Student: What is the target, and where does the binder sit on it?

Tutor: It is a SnoaL-like domain-containing protein from Caulobacterales. The site spans strands, loops and part of a helix, and a helical minibinder of 91 residues lies across it. Nothing here is measured: the structures are computed, and every outcome is inferred from them.

Student: The target sequence is: MSAATDLIVRYYHALERRDIDAVLEMTHPRAHFHDFLGGGEVDGLADARDFYRRMFELAPNLDLIAVEELPDGRVRVDMQSSVHSPSGRLWSDTRQEATYAMADGLIQGIELRGPTR

The starting binder is: GGEKLFELLEEAEELGGDDEEDKETYERVMEYIRLVFINKFGSAFDELLDEYMKTKDKDKFEEFIDKLEIDDKQIKEYEEELKEILEEFKQ

Here is the predicted structure of the unmutated complex.
Amino acid sequence: MSAATDLIVRYYHALERRDIDAVLEMTHPRAHFHDFLGGGEVDGLADARDFYRRMFELAPNLDLIAVEELPDGRVRVDMQSSVHSPSGRLWSDTRQEATYAMADGLIQGIELRGPTR
Amino acid sequence: GGEKLFELLEEAEELGGDDEEDKETYERVMEYIRLVFINKFGSAFDELLDEYMKTKDKDKFEEFIDKLEIDDKQIKEYEEELKEILEEFKQ
Repeated sequence: MSAATDLIVRYYHALERRDIDAVLEMTHPRAHFHDFLGGGEVDGLADARDFYRRMFELAPNLDLIAVEELPDGRVRVDMQSSVHSPSGRLWSDTRQEATYAMADGLIQGIELRGPTR
Repeated sequence: GGEKLFELLEEAEELGGDDEEDKETYERVMEYIRLVFINKFGSAFDELLDEYMKTKDKDKFEEFIDKLEIDDKQIKEYEEELKEILEEFKQ
């Protein structure tokens, strides 16, 4: 377990708690990634705060399965992701991969892939 | 292909559009659609939704489907999933 993978584990715990301040403390000031809720890009901490606020309103459940630091220093996550409707119906429950780019010990990029097999 | 999928996306906008005080509801519907579709189908739908939002033009949307090489089977899966999501918000 490396420092990078420890951070990602703590990041997922912060996501589970809906702790936006903790998430932002783990986010690089020059973070840049695709806004997979609204489209377009998240660029910097103000955009990231807005992104995580919107994410927490939808309340996806993200269960970590595996965390691995890649040879180039990125961190790959294997997770089970589920989304329920506002009335509580299960809309999706899929296994997914996410890859985190790290800079200065913080999350600088997020690449979310679709369902894995 | 894709004409019905385009009409379903228009239907999603209409669910939120009649309530001037509830533009937030429309935004949430579209965000749910994107999140669920990324979870189930990956990035291809994300690009298609961006094209819909950009152009709101059926012909351009259908041309983009051809450009992404999305086949009829996949289009039908998108249509079925979108119908299920929209049913939640028609109540």

What does R28->N + E88->K do to this binder?

Tutor: Binder R28, in helix 2, grazes target E57 and L58. Binder E88, in helix 5, hydrogen-bonds to target S85 and S87 and rests against P86 and W91. The modelled interaction gets much weaker, and the mutant cannot be placed reliably. Losing the serine bonds is a plausible cause, though the substitutions are not separated.

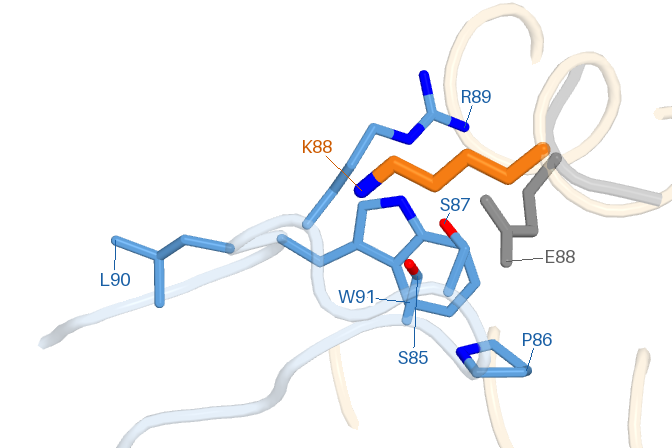
E88->K is overlaid on the earlier pose near target S85, S87 and W91, with the old side chain gray, the new one orange and target residues blue. In every panel, a dashed line is a polar contact in that particular model; the description keeps to bonds found in a majority of the models.

Student: What about R34->Y + E88->Q?

Tutor: Binder R34, in helix 2, lies against target F36, L37 and G38 and hydrogen-bonds to the L37 backbone, while E88 holds the target's serine loop. This pair is expected to hurt badly. No dependable pose emerges, so neither substitution can be singled out.

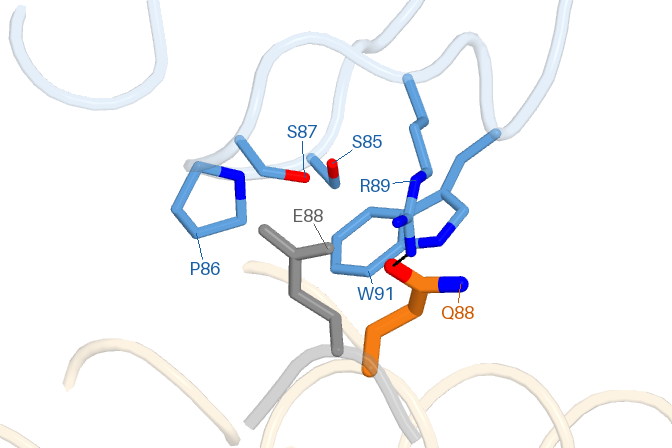
E88->Q is shown beside target S85, P86, S87, R89 and W91.

Student: How does K40->R fare?

Tutor: Binder K40, in helix 2, touches target S92. The modelled interaction gets weaker. Arginine keeps both the charge and that contact, leaving the loss unexplained.

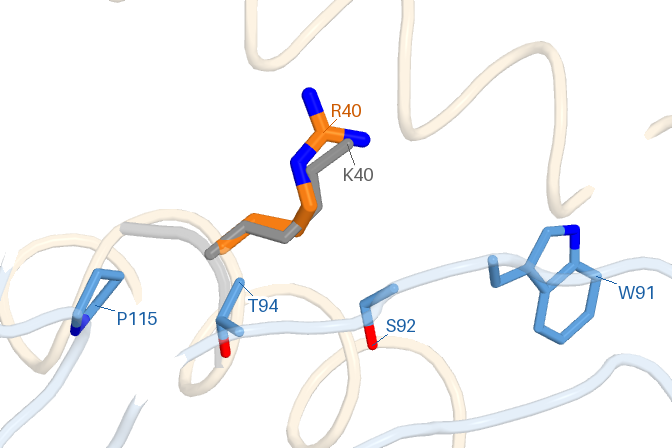
K40->R appears with target W91, S92, T94 and P115.

Student: And E31->R + E88->D?

Tutor: Binder E31, in helix 2, touches target L37 and forms a salt bridge with R54; binder E88 bonds to the serines. The pair is expected to hurt. R31 pairs with target E57 but sits close to positive R54. D88 keeps bonds to the serines, yet loses target P86 and the S87 backbone. Charge repulsion and shorter reach may both contribute.

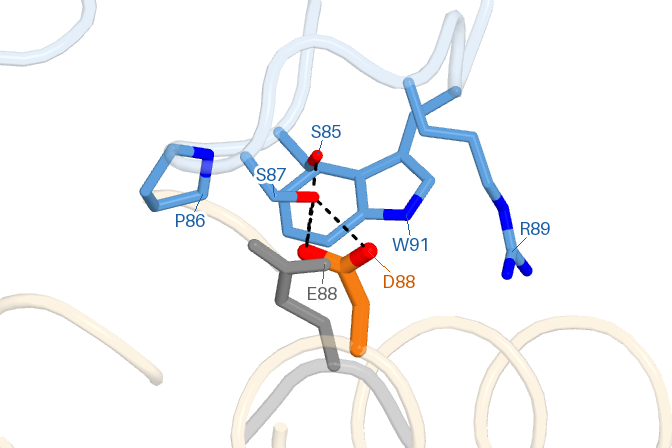
E88->D is drawn with target S85, P86, S87 and W91.

Student: What happens with E88->M?

Tutor: This replaces only the binder glutamate that bonds to target S85 and S87. The modelled interaction becomes far weaker, so the starting design remains the running best. Methionine lies against target R89 and W91 without bonding to the serines, suggesting that nonpolar contact cannot replace a carboxylate accepting hydrogen bonds here.

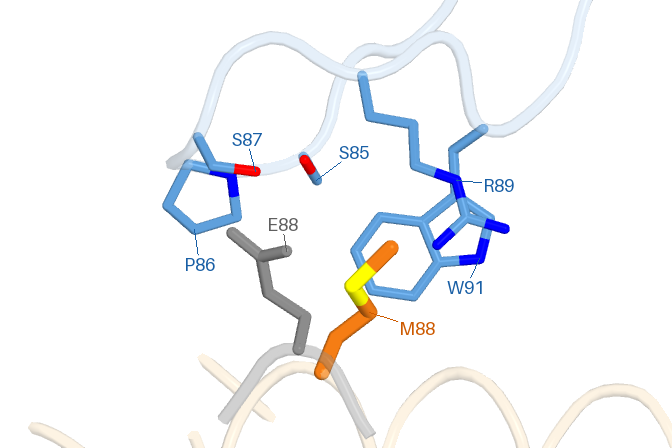
E88->M is shown among target S85, S87, R89 and W91.

Student: What does E81->Q do?

Tutor: Binder E81, in helix 5, only brushes target W91. The modelled interaction gets stronger, and this mutant becomes the running best. Glutamine is equally peripheral, but binder N39 gains hydrogen bonds to target T94 and the S81 backbone, plus contact with S92. The benefit may be indirect, since the local contacts do not explain it.

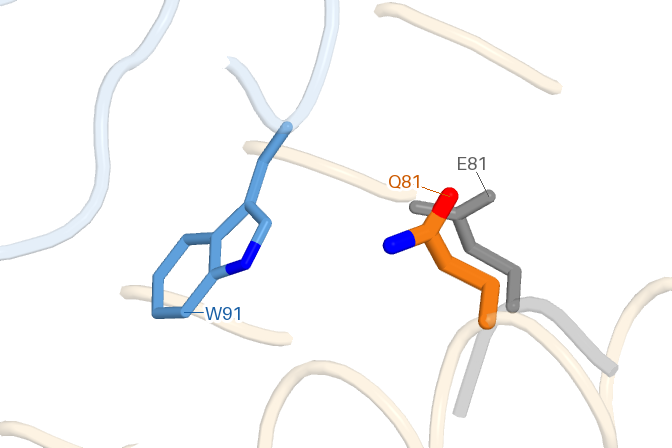
E81->Q appears beside target W91.

Student: How about D50->S + E84->G?

Tutor: Binder D50, in helix 3, skims target G39, and binder E84, in helix 5, skims target R89 and W91. The prediction is essentially unchanged, and the pair is not kept. S50 has no lasting contact and G84 stays marginal, so there was probably little to lose.

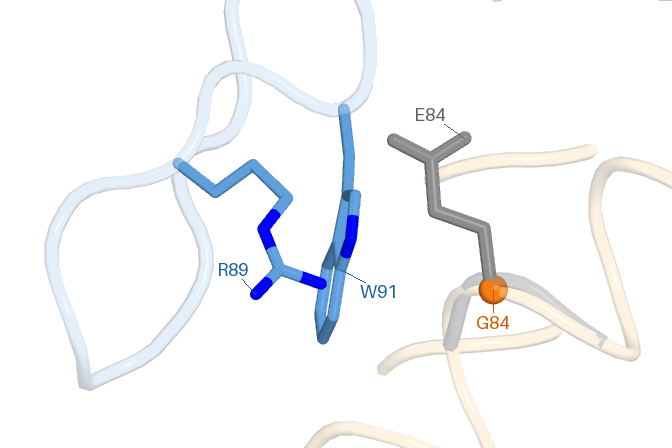
E84->G is drawn near target R89 and W91.

Student: And R34->N?

Tutor: In the running best, binder R34 lies along target F36 through G39 and bonds to the L37 backbone. The modelled interaction holds about level, and arginine stays. Asparagine preserves the L37 bond and contact. Other contacts are both gained and lost, perhaps cancelling out.

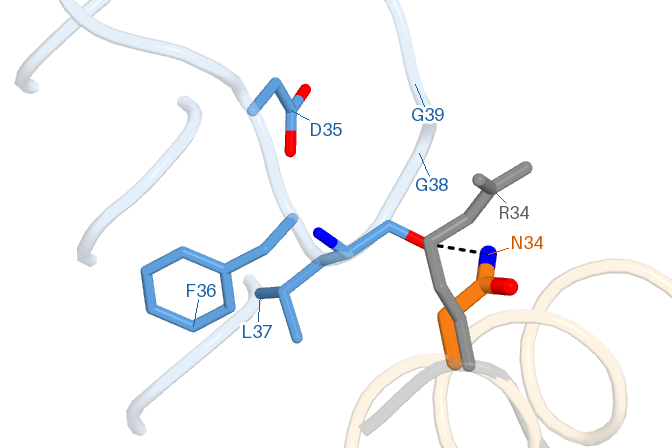
R34->N is shown along target D35 through G39.

Student: What comes of E24->R + F37->H?

Tutor: Neither of these binder helix 2 residues has a steady partner on the target. Together the substitutions are expected to help, and they join E81->Q in the running best. R24 forms a salt bridge with target E57 and rests on R54, although positive R53 is close. H37 makes no lasting contact. Binder E84 also gains a salt bridge to target R89. The new charge pairs are a likely reason, but neither substitution can take the credit alone.

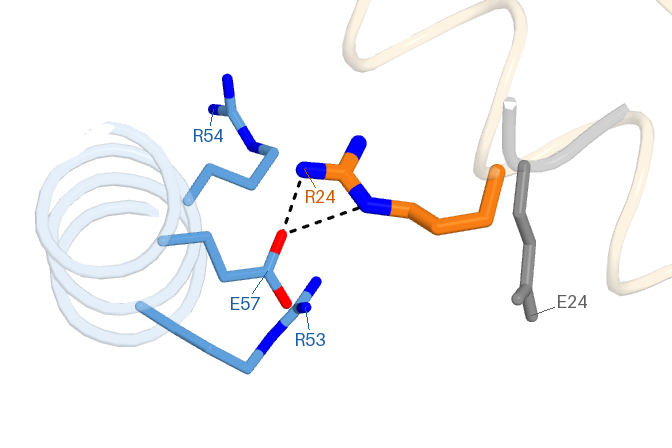
E24->R appears with target R53, R54 and E57.

Student: What about R28->L + F89->Y?

Tutor: Binder R28 now rests on target L58, and binder F89, in helix 5, sits against target P86 and W91. The modelled interaction weakens sharply. L28 still reaches L58, but Y89 loses W91, and binder L35 loses target F36. The added hydroxyl may fit this nonpolar patch poorly, though its effect is not isolated.

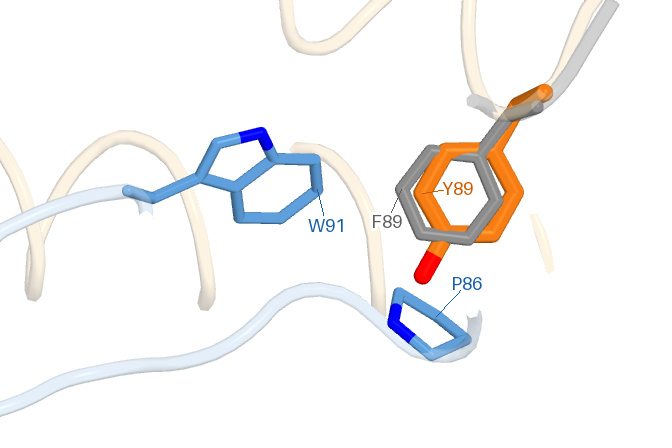
F89->Y is drawn beside target P86 and W91.

Student: How does S43->T do?

Tutor: Binder S43, in helix 3, has no regular contact with the target. No real change is predicted, so serine stays. Threonine just grazes target L112 and G114, apparently too lightly to matter.

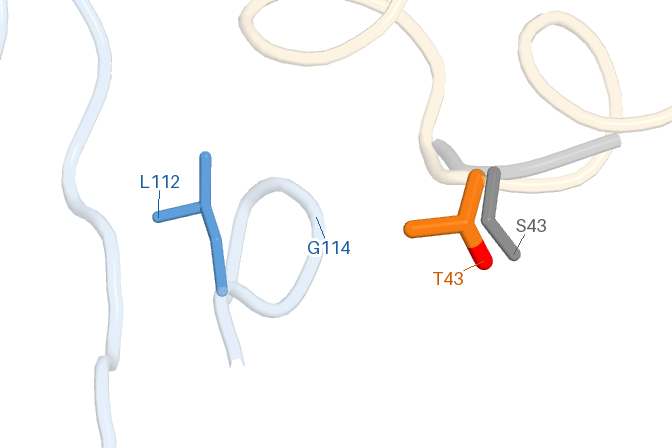
S43->T is shown near target L112 and G114.

Student: And E69->G?

Tutor: E69 sits in a binder loop, off the interface. The modelled interaction is about the same, and the substitution is left behind. Glycine does not engage the target either, which probably explains it.

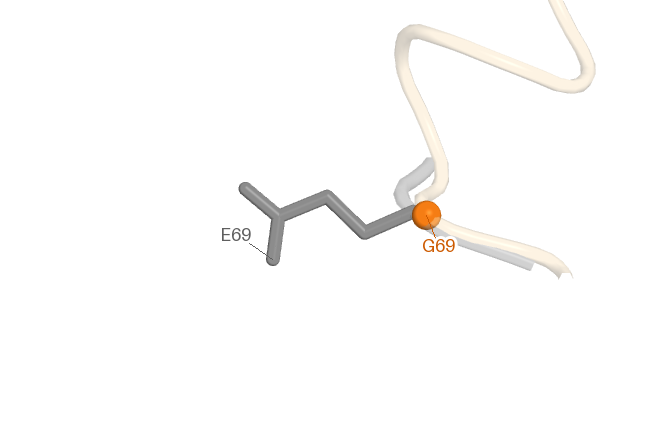
E69->G is shown with no target residue near enough to draw.

Student: What does R34->N do in the present running best?

Tutor: Here binder R34 touches target F36 and L37 and bonds to the L37 backbone. This time the substitution is expected to hurt greatly. N34 keeps the bond but neither packing contact. Binder L35 trades target F36 for L58, and binder R28 loses L58. Earlier, asparagine still rested against L37, so its tolerance seems to depend on the surrounding binder sequence.

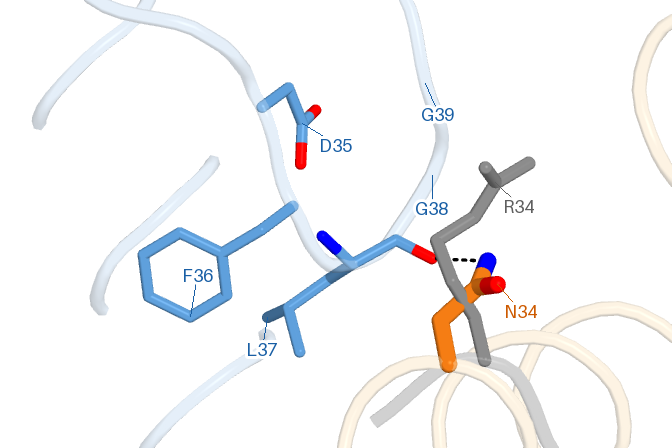
R34->N appears beside target F36, L37 and their neighbours.

Student: What about R34->N + S43->T?

Tutor: Binder R34 leans on target F36 and L37, while binder S43 has no stable partner. Again the modelled interaction is far weaker. N34 retains only the backbone bond, and T43 brushes target L112 and G114. The single mutants point to R34->N as the cause.

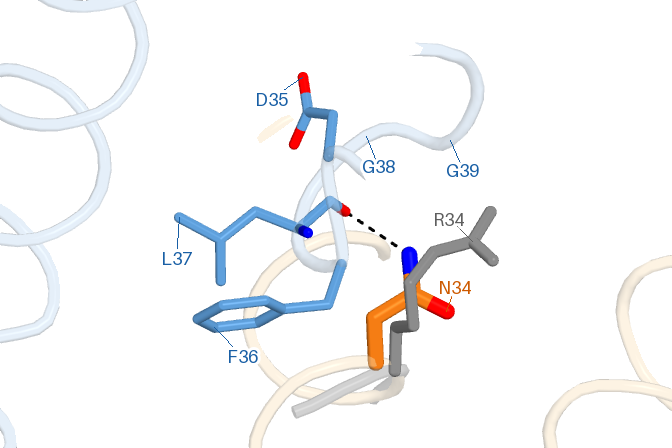
R34->N is drawn against target D35 through G39.

Student: And D50->S by itself?

Tutor: Binder D50 makes only glancing contact with target G39. The substitution is predicted to be neutral and is not adopted. Serine gives up that contact, which presumably contributes little.

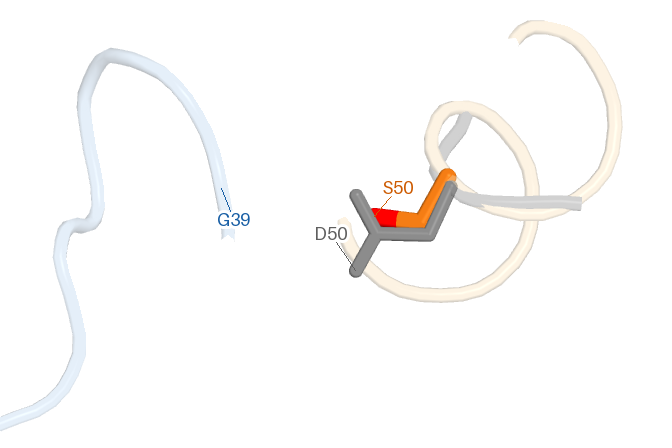
D50->S is shown near target G39.

Student: How does R28->M fare?

Tutor: Binder R28 lies against target L58. The modelled interaction hardly moves, so the running best stands. Methionine also reaches L58, suggesting that a long side chain suffices without the charge. That hints at F89->Y as the trouble in the earlier pair, although branched leucine could behave differently from methionine.

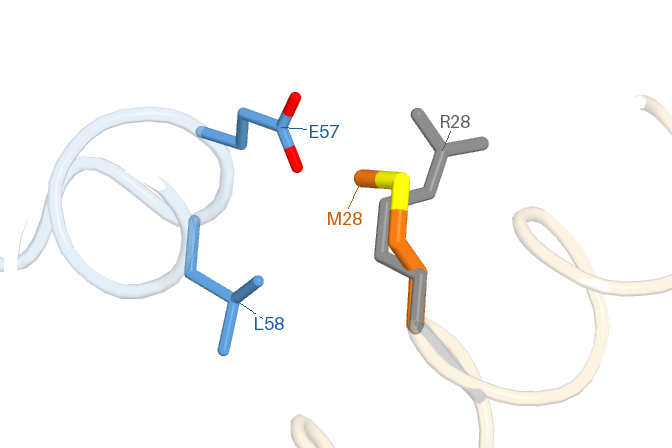
R28->M appears with target E57 and L58.

Student: What happens with R34->N + L68->H?

Tutor: Binder R34 contacts target F36 and L37, whereas L68, in binder helix 4, has no steady target contact. A much weaker interaction is predicted. N34 now bonds to the F36 backbone and loses the packing, while H68 stays off the interface. R34->N could account for this, so the effect of histidine is unknown.

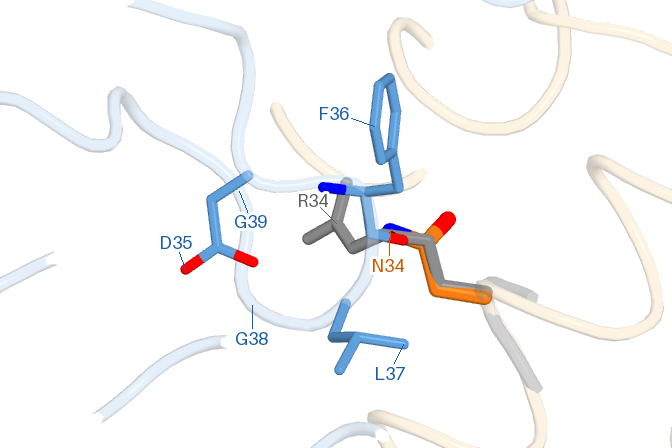
R34->N is shown with target D35, F36, L37, G38 and G39.

Student: And K40->V + E88->F?

Tutor: Binder K40 touches target S92, and binder E88 bonds to target S85 and S87. The pair is expected to hurt severely, and no trustworthy pose results. Phenylalanine cannot make glutamate's hydrogen bonds, which fits the methionine result, but valine may add to the damage.

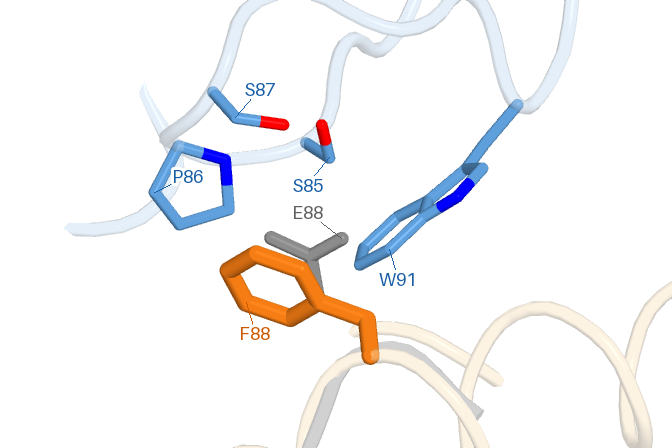
E88->F is drawn among target S85, P86, S87 and W91.

Student: Which design comes out best overall?

Tutor: The one carrying E24->R + F37->H + E81->Q. Its modelled interaction is far stronger than the starting design's, and its interface is predicted with confidence.

Its sequence is: GGEKLFELLEEAEELGGDDEEDKRTYERVMEYIRLVHINKFGSAFDELLDEYMKTKDKDKFEEFIDKLEIDDKQIKEYEEQLKEILEEFKQ

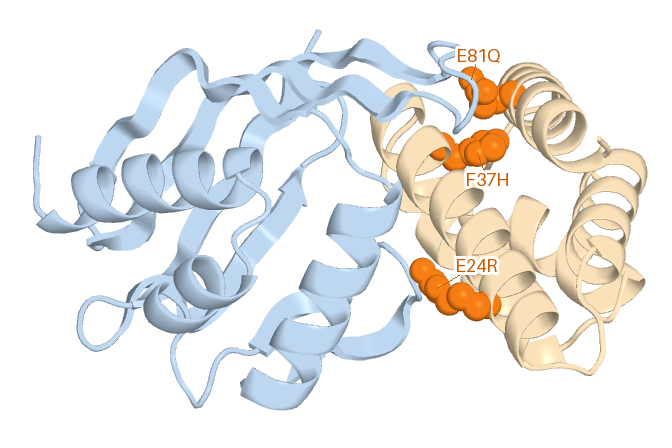
The whole complex shows the target in pale blue and the binder in pale orange, with side chains changed from the start as orange spheres.

Student: What does this target want from a binder?

Tutor: The predictions favor a nonpolar core, with binder Y32, L35, V36, I85 and F89 covering target F36, L37, L58, V83, P86 and W91. Beside it, binder N39 hydrogen-bonds to target S81, T94 and Q96, and binder D46 to target H34. Apart from F89, these positions are never varied, so their roles rest on contacts alone.

The clearest preferences in the binder are glutamate at 88, to reach the target's serine loop, and arginine at 34, to lie along target F36 and L37. Lysine is favored over arginine at 40, and glutamine over glutamate at 81. Arginine at 24, facing target E57, is favored together with histidine at 37. Binder position 28 accepts arginine or methionine, and 43, 50 and 69 tolerate the substitutions tried.

The predictions argue against replacing binder E88 or shortening R34 to asparagine in this design. With less certainty, because the evidence comes from paired substitutions, they also discourage tyrosine at 89 and a positive charge at 31, next to target R54.